User: The target is a bacterial PIN domain-containing protein, and the binder is a 77-residue minibinder.

Target sequence: MTSNKKVFLDINIILDFLEQSRQRHEKTVELIEYLTINNYEICISEDMLTTIYYISKQKTTVLKFLKTIISQWTIFNLGEQVLNCAILAALENDQDLEDLLQCFCAKKNGCSAIITHDKSFYDCGINIFTASEFLQRMKI

Starting binder sequence: NDKKSDRTARFIDAAQERALRVLEAARERKGYSEEEARRIRRRIEENFRELRREAPENPDARVEIFIAALEFIKAIQ

The two are predicted to dock like this:
């Protein structure tokens, strides 16, 4: 594969990483460590930061985490084009607006993959992998 | 348990290797003298030695270890 190394992470991947008690925590830690060490450009959208903080149980650890990734991960602004595309798509189908924002944001910014465990995640033409699928594909 | 500790140790080792590669790239771009590069290398080695020492005391602190490693790498750039 000669595609770029921009990999967009679904918000639940981040929550799985931050919360030890979540079922997928260990696999998600393995994923994020792998992406970090292999110099992947880890991407999220700016709207995710407040949601991650709001949902997370350990607020101080989360704030330290957010501060660290702001300068080291790629955080996309949504912008009017992504917002309009996501809202129009939400009006046309029964899909979650947050998923649409993430998908269109990843597409506009040229991400080669989206990592998520949501089987119903919107298909905007970008390869979608679970953490396990991505690791299996990349670890030969 | 031992599997978590082994994985954590491998991550710390790999993150240190990443930090050293980042130093080498920065040296080429910024033109660090040999003395400057040697000083930064020692700082990297000291930081990751300390992290390696501390990690077994908290085997479930995976997020905190991740944060520390990234901050060490960031400091080189």
């Amino acid at each position: 594969m000669t595609s770029n190394k921009k990999v967009f992470l679904d918000i639940n991947i981040i929550l799985d990483f931050l919360e030890q008690s979540r079922q997928r925590h260990e696999k998600t830690v393995e994923l994020i460590e792998y992406l970090t060490i292999n110099n992947y450009e880890i991407c999220i959208s700016e709207d995710m930061l407040t949601t991650i903080y709001y949902i997370s149980k350990q607020k101080t650890t989360v704030l330290k985490f957010l501060k660290t990734i702001i300068s080291q991960w790629t955080i996309f602004n949504l912008g009017e084009q992504v917002l309009n595309c996501a809202i129009l798509a939400a009006l046309e189908n029964d899909q979650d607006l947050e998923d649409l924002l993430q998908c269109f944001c990843a597409k506009k910014n040229g991400c080669s993959a989206i990592i998520t465990h949501d089987k119903s995640f919107y298909d905007c033409g970008i390869n979608i992998f679970t953490a396990s699928e991505f690791l299996q594909r990349m670890k030969i | 348990n031992d599997k978590k500790s082994d994985r954590t140790a491998r991550f710390i080792d790999a993150a240190q290797e990443r930090a050293l590669r980042v130093l080498e790239a920065a040296r080429e771009r910024k033109g660090y003298s040999e003395e400057e590069a040697r000083r930064i290398r020692r700082r990297i080695e000291e930081n990751f030695r300390e992290l390696r020492r501390e990690a077994p005391e908290n085997p479930d602190a995976r997020v905190e270890i991740f944060i520390a490693a990234l901050e060490f790498i960031k400091a080189i750039q």

What is the site like?

Reply: It is mostly helical. The target offers hydrophobic side chains such as Phe17, Ile32, Ile37 and Trp73, an acidic stretch of Glu26, Glu30 and Glu33, and a partly polar surface from Lys67 to Gln72. The binder meets it with its first and third helices. All structures and binding outcomes here are computed, not measured.

User: Report the expected binding outcome of I67H relative to the starting design.

Reply: Likely much impaired. The binder's Ile67, in helix 3, rests against the target's Lys64 and Phe65, whereas the histidine mutant has no reliably predicted binding arrangement. A polar ring is probably a poor substitute for a greasy side chain here.

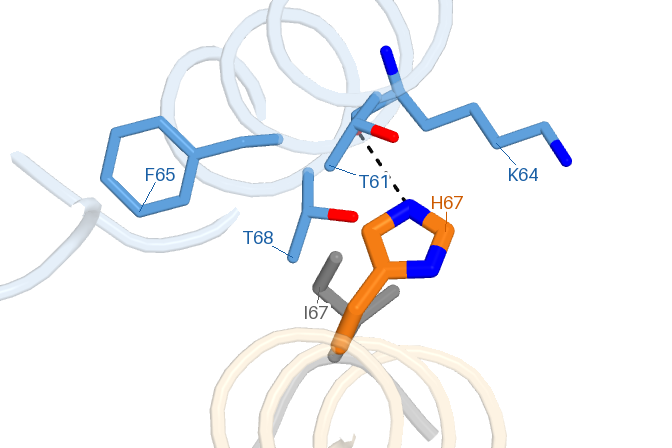
I67H, with the old side chain in gray, the new one in orange, and target residues Thr61, Lys64, Phe65 and Thr68 in blue. Dashes in these pictures mark polar contacts in a single prediction; the text counts only contacts that most of the models share.

User: Is the E54F mutant a poorer binder than the starting design?

Reply: No, it is predicted to bind better, and it becomes the working design. Neither glutamate nor phenylalanine at this helix 2 position keeps in contact with the target. The binder's Arg7 newly touches the target's Glu30, but any benefit is presumably indirect.

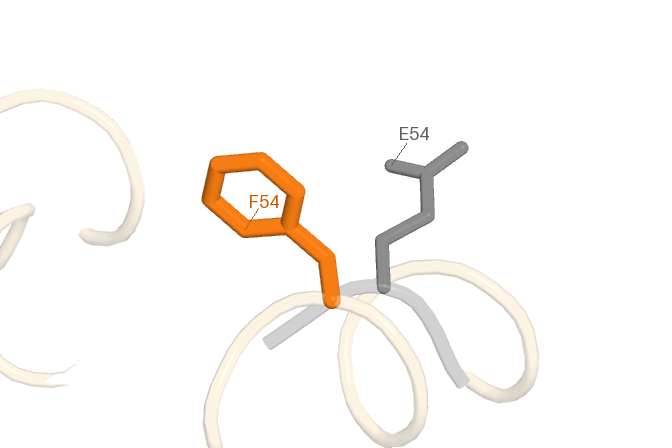
E54F, with no target residue near enough to draw.

User: What's the binding verdict on E57R?

Reply: Indifferent: no real change is predicted, so Glu57 stays. This helix 2 position makes no lasting contact with either side chain, which may be why reversing its charge matters little.

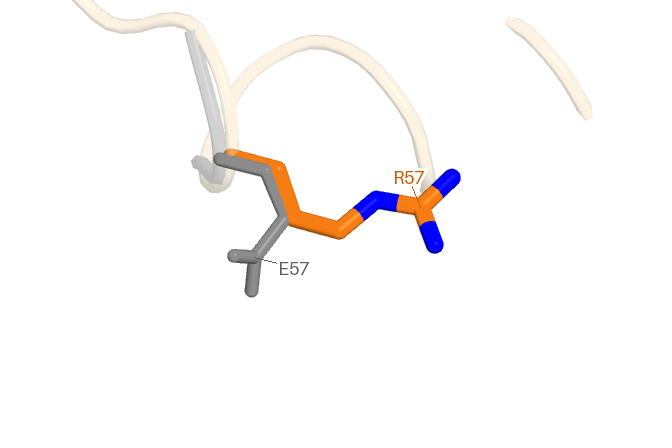
E57R, with no target residue close enough to show.

User: Report the expected outcome of E64P relative to the working design.

Reply: Likely impaired, so it is dropped. The binder's Glu64 only grazes the target's Gln58 and Thr61. Proline loses that touch, and the binder's Ile67 parts from the target's Lys64. Lacking a backbone amide hydrogen, proline may distort helix 3.

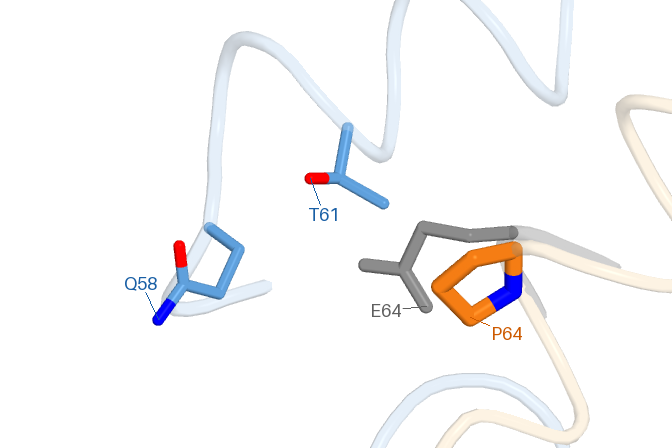
E64P beside the target's Gln58 and Thr61.

User: Is the F11V mutant a poorer binder than the working design?

Reply: Yes, it is predicted to be poorer, and Phe11 stays. Valine still meets the target's Glu33 and Ile37 from helix 1, but elsewhere the binder loses Arg62's salt bridge to Glu33, Ile67's contact with Lys64 and Leu70's backbone hydrogen bond to Gln72. A short, branched side chain may fill this space too poorly to keep the binder seated.

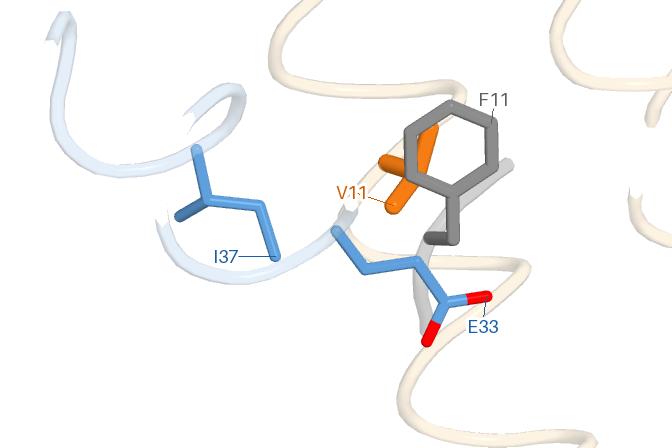
F11V with the target's Glu33 and Ile37.

User: What's the verdict on K4R?

Reply: Indifferent: predicted binding hardly changes, and Lys4 is retained. Both side chains lie against the target's Glu26 from the start of helix 1, and both are long and positive, so they appear interchangeable.

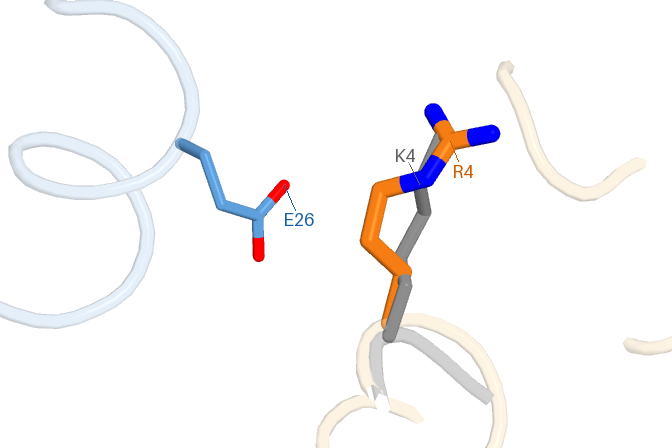
K4R next to the target's Glu26.

User: Report the expected outcome of F66Y.

Reply: Likely improved, and the edit joins E54F in the working design. The binder's Phe66, in helix 3, nestles among the target's Phe17, Ile32, Thr36 and Trp73. Tyrosine keeps those contacts and adds hydrogen bonds to Thr36 and Trp73, while the binder's Asp60 gains one to the target's Gln20. The hydroxyl plausibly satisfies polar groups in an otherwise hydrophobic pocket.

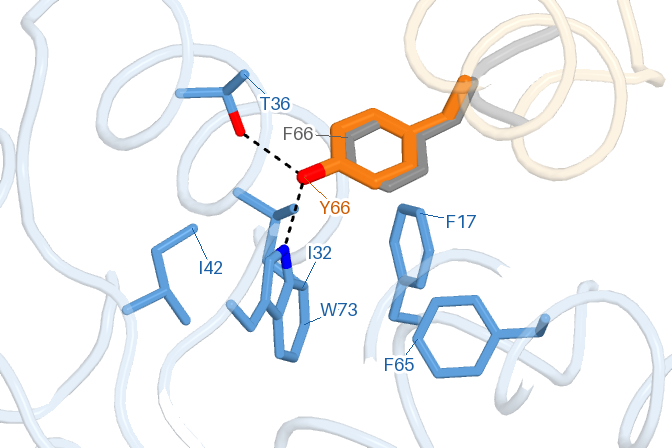
F66Y among the target's Phe17, Ile32, Thr36 and Trp73.

User: Is the R7Y mutant a poorer binder?

Reply: Yes, far poorer by prediction, so it is discarded. The binder's Arg7, in helix 1, forms a salt bridge with the target's Glu26 and touches Glu30. Tyrosine leans on Glu30 and Glu33 and hydrogen-bonds to Glu30's backbone. The binder's Lys4 takes over the Glu26 bridge, but its Leu70 loses the backbone bond to Gln72. Removing a positive charge beside this acidic stretch is the likely cost.

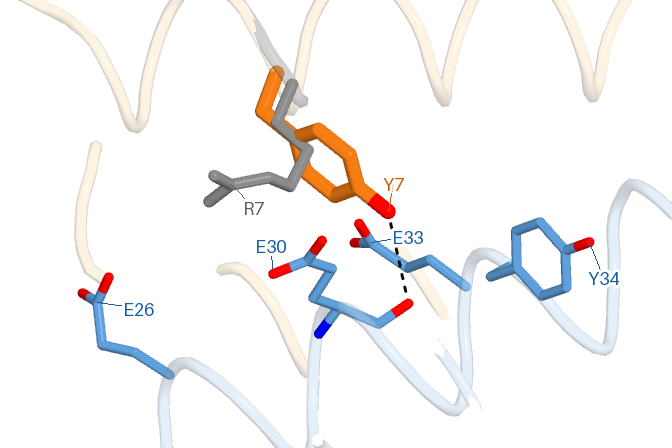
R7Y near the target's Glu26, Glu30, Glu33 and Tyr34.

User: What's the verdict on L70D?

Reply: Unfavorable: much weaker predicted binding, so Leu70 stays. This helix 3 leucine covers the target's Thr68 and Gln72, with a backbone hydrogen bond to the latter. With aspartate, no dependable complex emerges, probably because a short, charged side chain is costly to bury here.

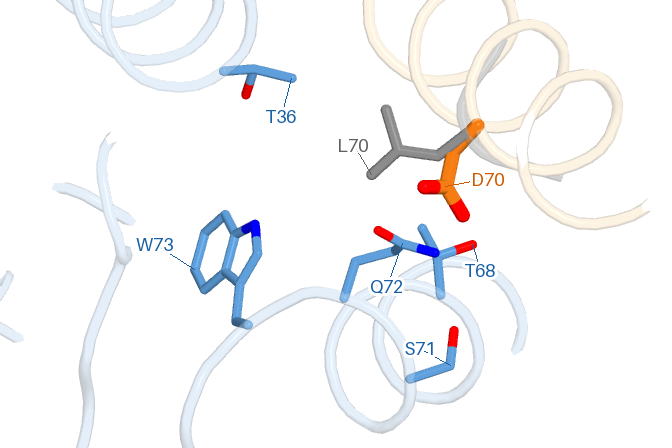
L70D with the target's Thr36, Thr68, Gln72 and Trp73.

User: Report the expected outcome of L70M.

Reply: Likely comparable to the working design, which keeps leucine. Methionine preserves the contact with the target's Thr68 and the backbone bond to Gln72, while its packing shifts from Gln72 to Thr36. Together with the aspartate result, this suggests a need for hydrophobic bulk more than one exact shape.

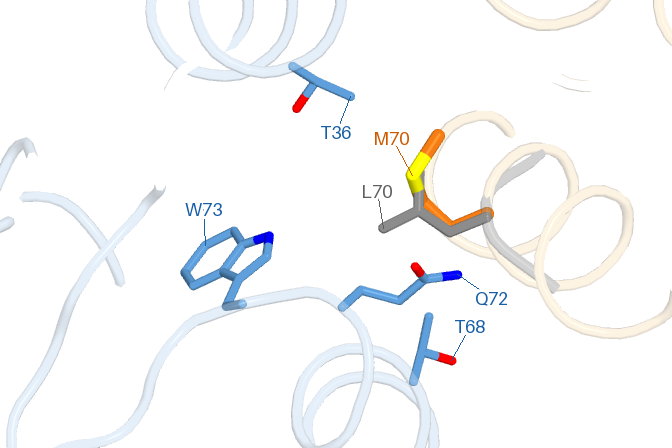
L70M with the target's Thr36, Thr68, Gln72 and Trp73.

User: Is the K74Q mutant a poorer binder?

Reply: No, it is predicted to be equivalent, and it is not adopted. The binder's Lys74, late in helix 3, hydrogen-bonds to the target's Ser71 but sits near the like-charged Lys67. Glutamine keeps the bond without the repulsion. However, the binder's Glu71 lets go of Thr68 and its Leu70 loses the Gln72 backbone bond, perhaps cancelling any gain.

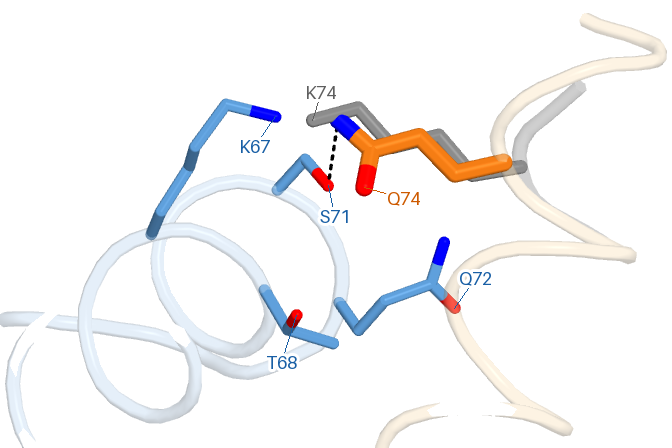
K74Q near the target's Lys67, Thr68, Ser71 and Gln72.

User: What's the verdict on R7K?

Reply: Indifferent: no real change is expected, so Arg7 remains. Lysine forms a salt bridge with the target's Glu30 in place of arginine's with Glu26. Given how tyrosine fares, positive charge seems to matter more than which glutamate it reaches.

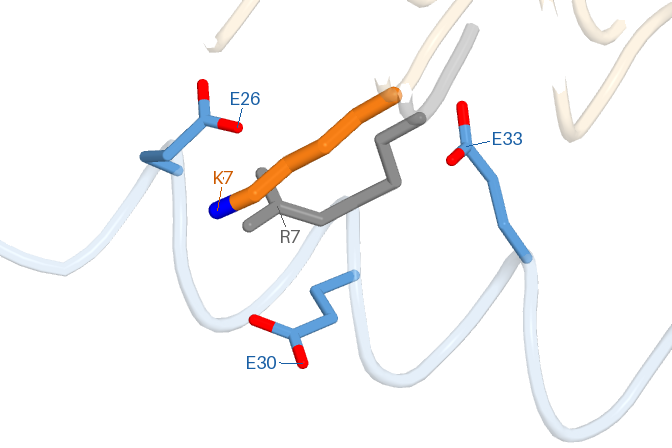
R7K facing the target's Glu26, Glu30 and Glu33.

User: Report the expected outcome of F11M.

Reply: Likely improved, and it is carried into the working design. Methionine keeps phenylalanine's contacts with the target's Glu33 and Ile37 and also reaches Thr36. On the binder, Arg7 moves its salt bridge from Glu26 to Glu33, Lys4 pairs with Glu26, and Arg18 loses a hydrogen bond to Thr36's backbone. A long, flexible side chain may fit this surface better than a rigid ring or a stubby valine.

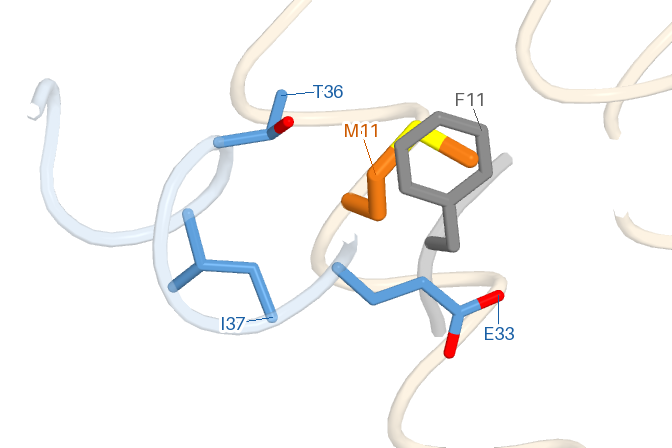
F11M against the target's Glu33, Thr36 and Ile37.

User: Is the K74D mutant a poorer binder?

Reply: No, the prediction is equivalent binding, and Lys74 stays. In the current working design, this lysine hydrogen-bonds to the backbone of the target's Lys67. Aspartate instead forms a salt bridge with Lys67 and a hydrogen bond with Ser71. Meanwhile the binder's Ile67 loses contact with Thr68, and its Glu71 and Gln77 lose hydrogen bonds to Thr68 and Gln72, respectively. As with glutamine, gains and losses may balance.

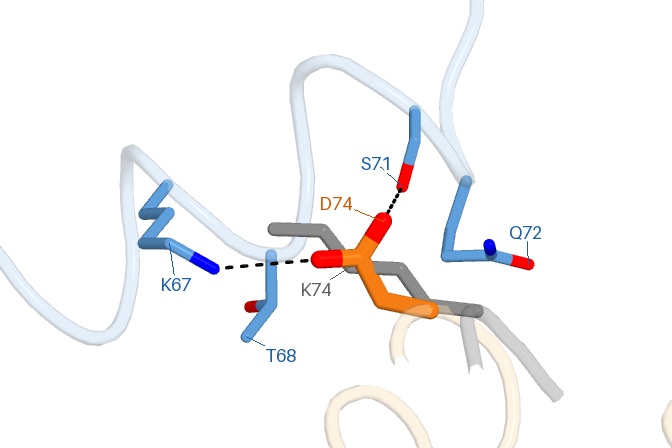
K74D near the target's Lys67, Thr68, Ser71 and Gln72.

User: What's the verdict on A15I?

Reply: Indifferent: predicted binding is about the same, so Ala15 is kept. Alanine has no persistent contact from this helix 1 position. Isoleucine reaches the target's Thr36, and the binder's Asp60 gains a hydrogen bond to Gln20, but these additions apparently contribute little.

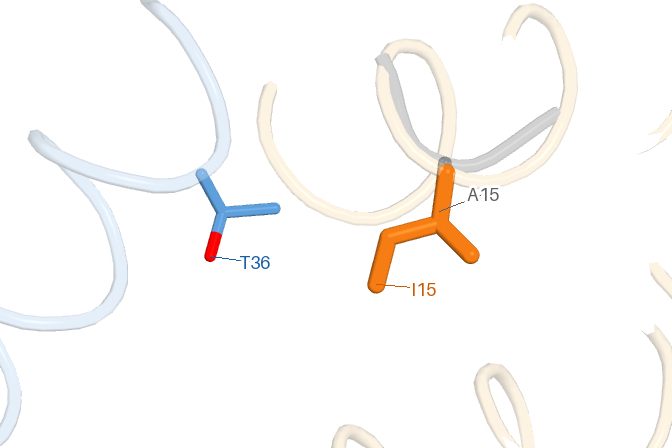
A15I beside the target's Thr36.

User: Report the expected outcome of Y66F.

Reply: Likely much impaired, so Tyr66 stays. Tyrosine contacts the target's Phe17, Ile32 and Thr36 and hydrogen-bonds to Trp73. Phenylalanine touches only Phe17 and Val29, and the binder sits differently. The hydroxyl seems to help fix its placement. Earlier designs occupy this pocket with Phe66, so the size of the loss may depend on Met11 now being present.

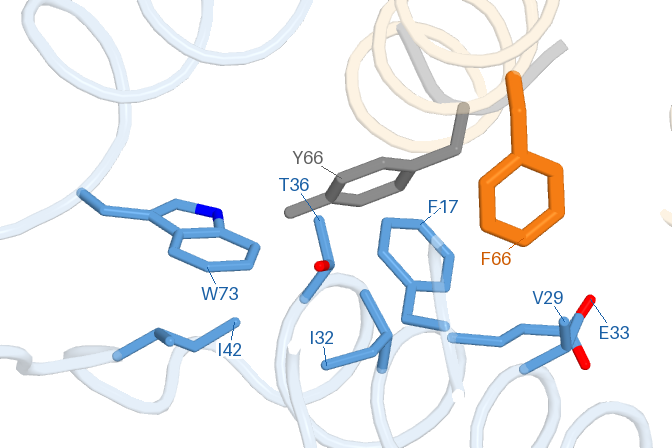
Y66F with the target's Phe17, Val29, Ile32, Thr36 and Trp73.

User: Which design comes out best overall?

Reply: The one carrying F11M/E54F/F66Y. It is predicted to bind far better than the starting design, with a confidently modelled interface.

Final binder sequence: NDKKSDRTARMIDAAQERALRVLEAARERKGYSEEEARRIRRRIEENFRELRRFAPENPDARVEIYIAALEFIKAIQ

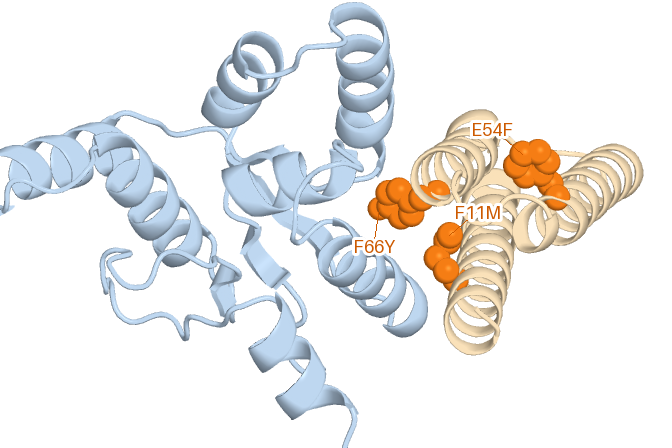
The final complex, with the target in pale blue, the binder in pale orange and the side chains that differ from the start as orange spheres.

User: What does this target want from a binder?

Reply: The predictions favor a largely hydrophobic core on helix 3. Binder position 66 prefers tyrosine, whose ring lies against the target's Phe17, Ile32 and Thr36 and which hydrogen-bonds to Trp73. Isoleucine suits position 67, by the target's Phe65, and leucine or methionine suits position 70, over Thr68.

On helix 1, they favor methionine at 11, spanning the target's Glu33, Thr36 and Ile37, and arginine or lysine at 7, facing the acidic stretch. The binder's Lys4 and Arg62 also pair with the target's Glu26. Phenylalanine at 54 is favored for reasons the contacts leave unclear, while positions 15, 57 and 74 tolerate the substitutions tried.

The predictions argue against histidine at 67, aspartate at 70, tyrosine at 7, valine at 11, proline at 64 and removing the hydroxyl from Tyr66.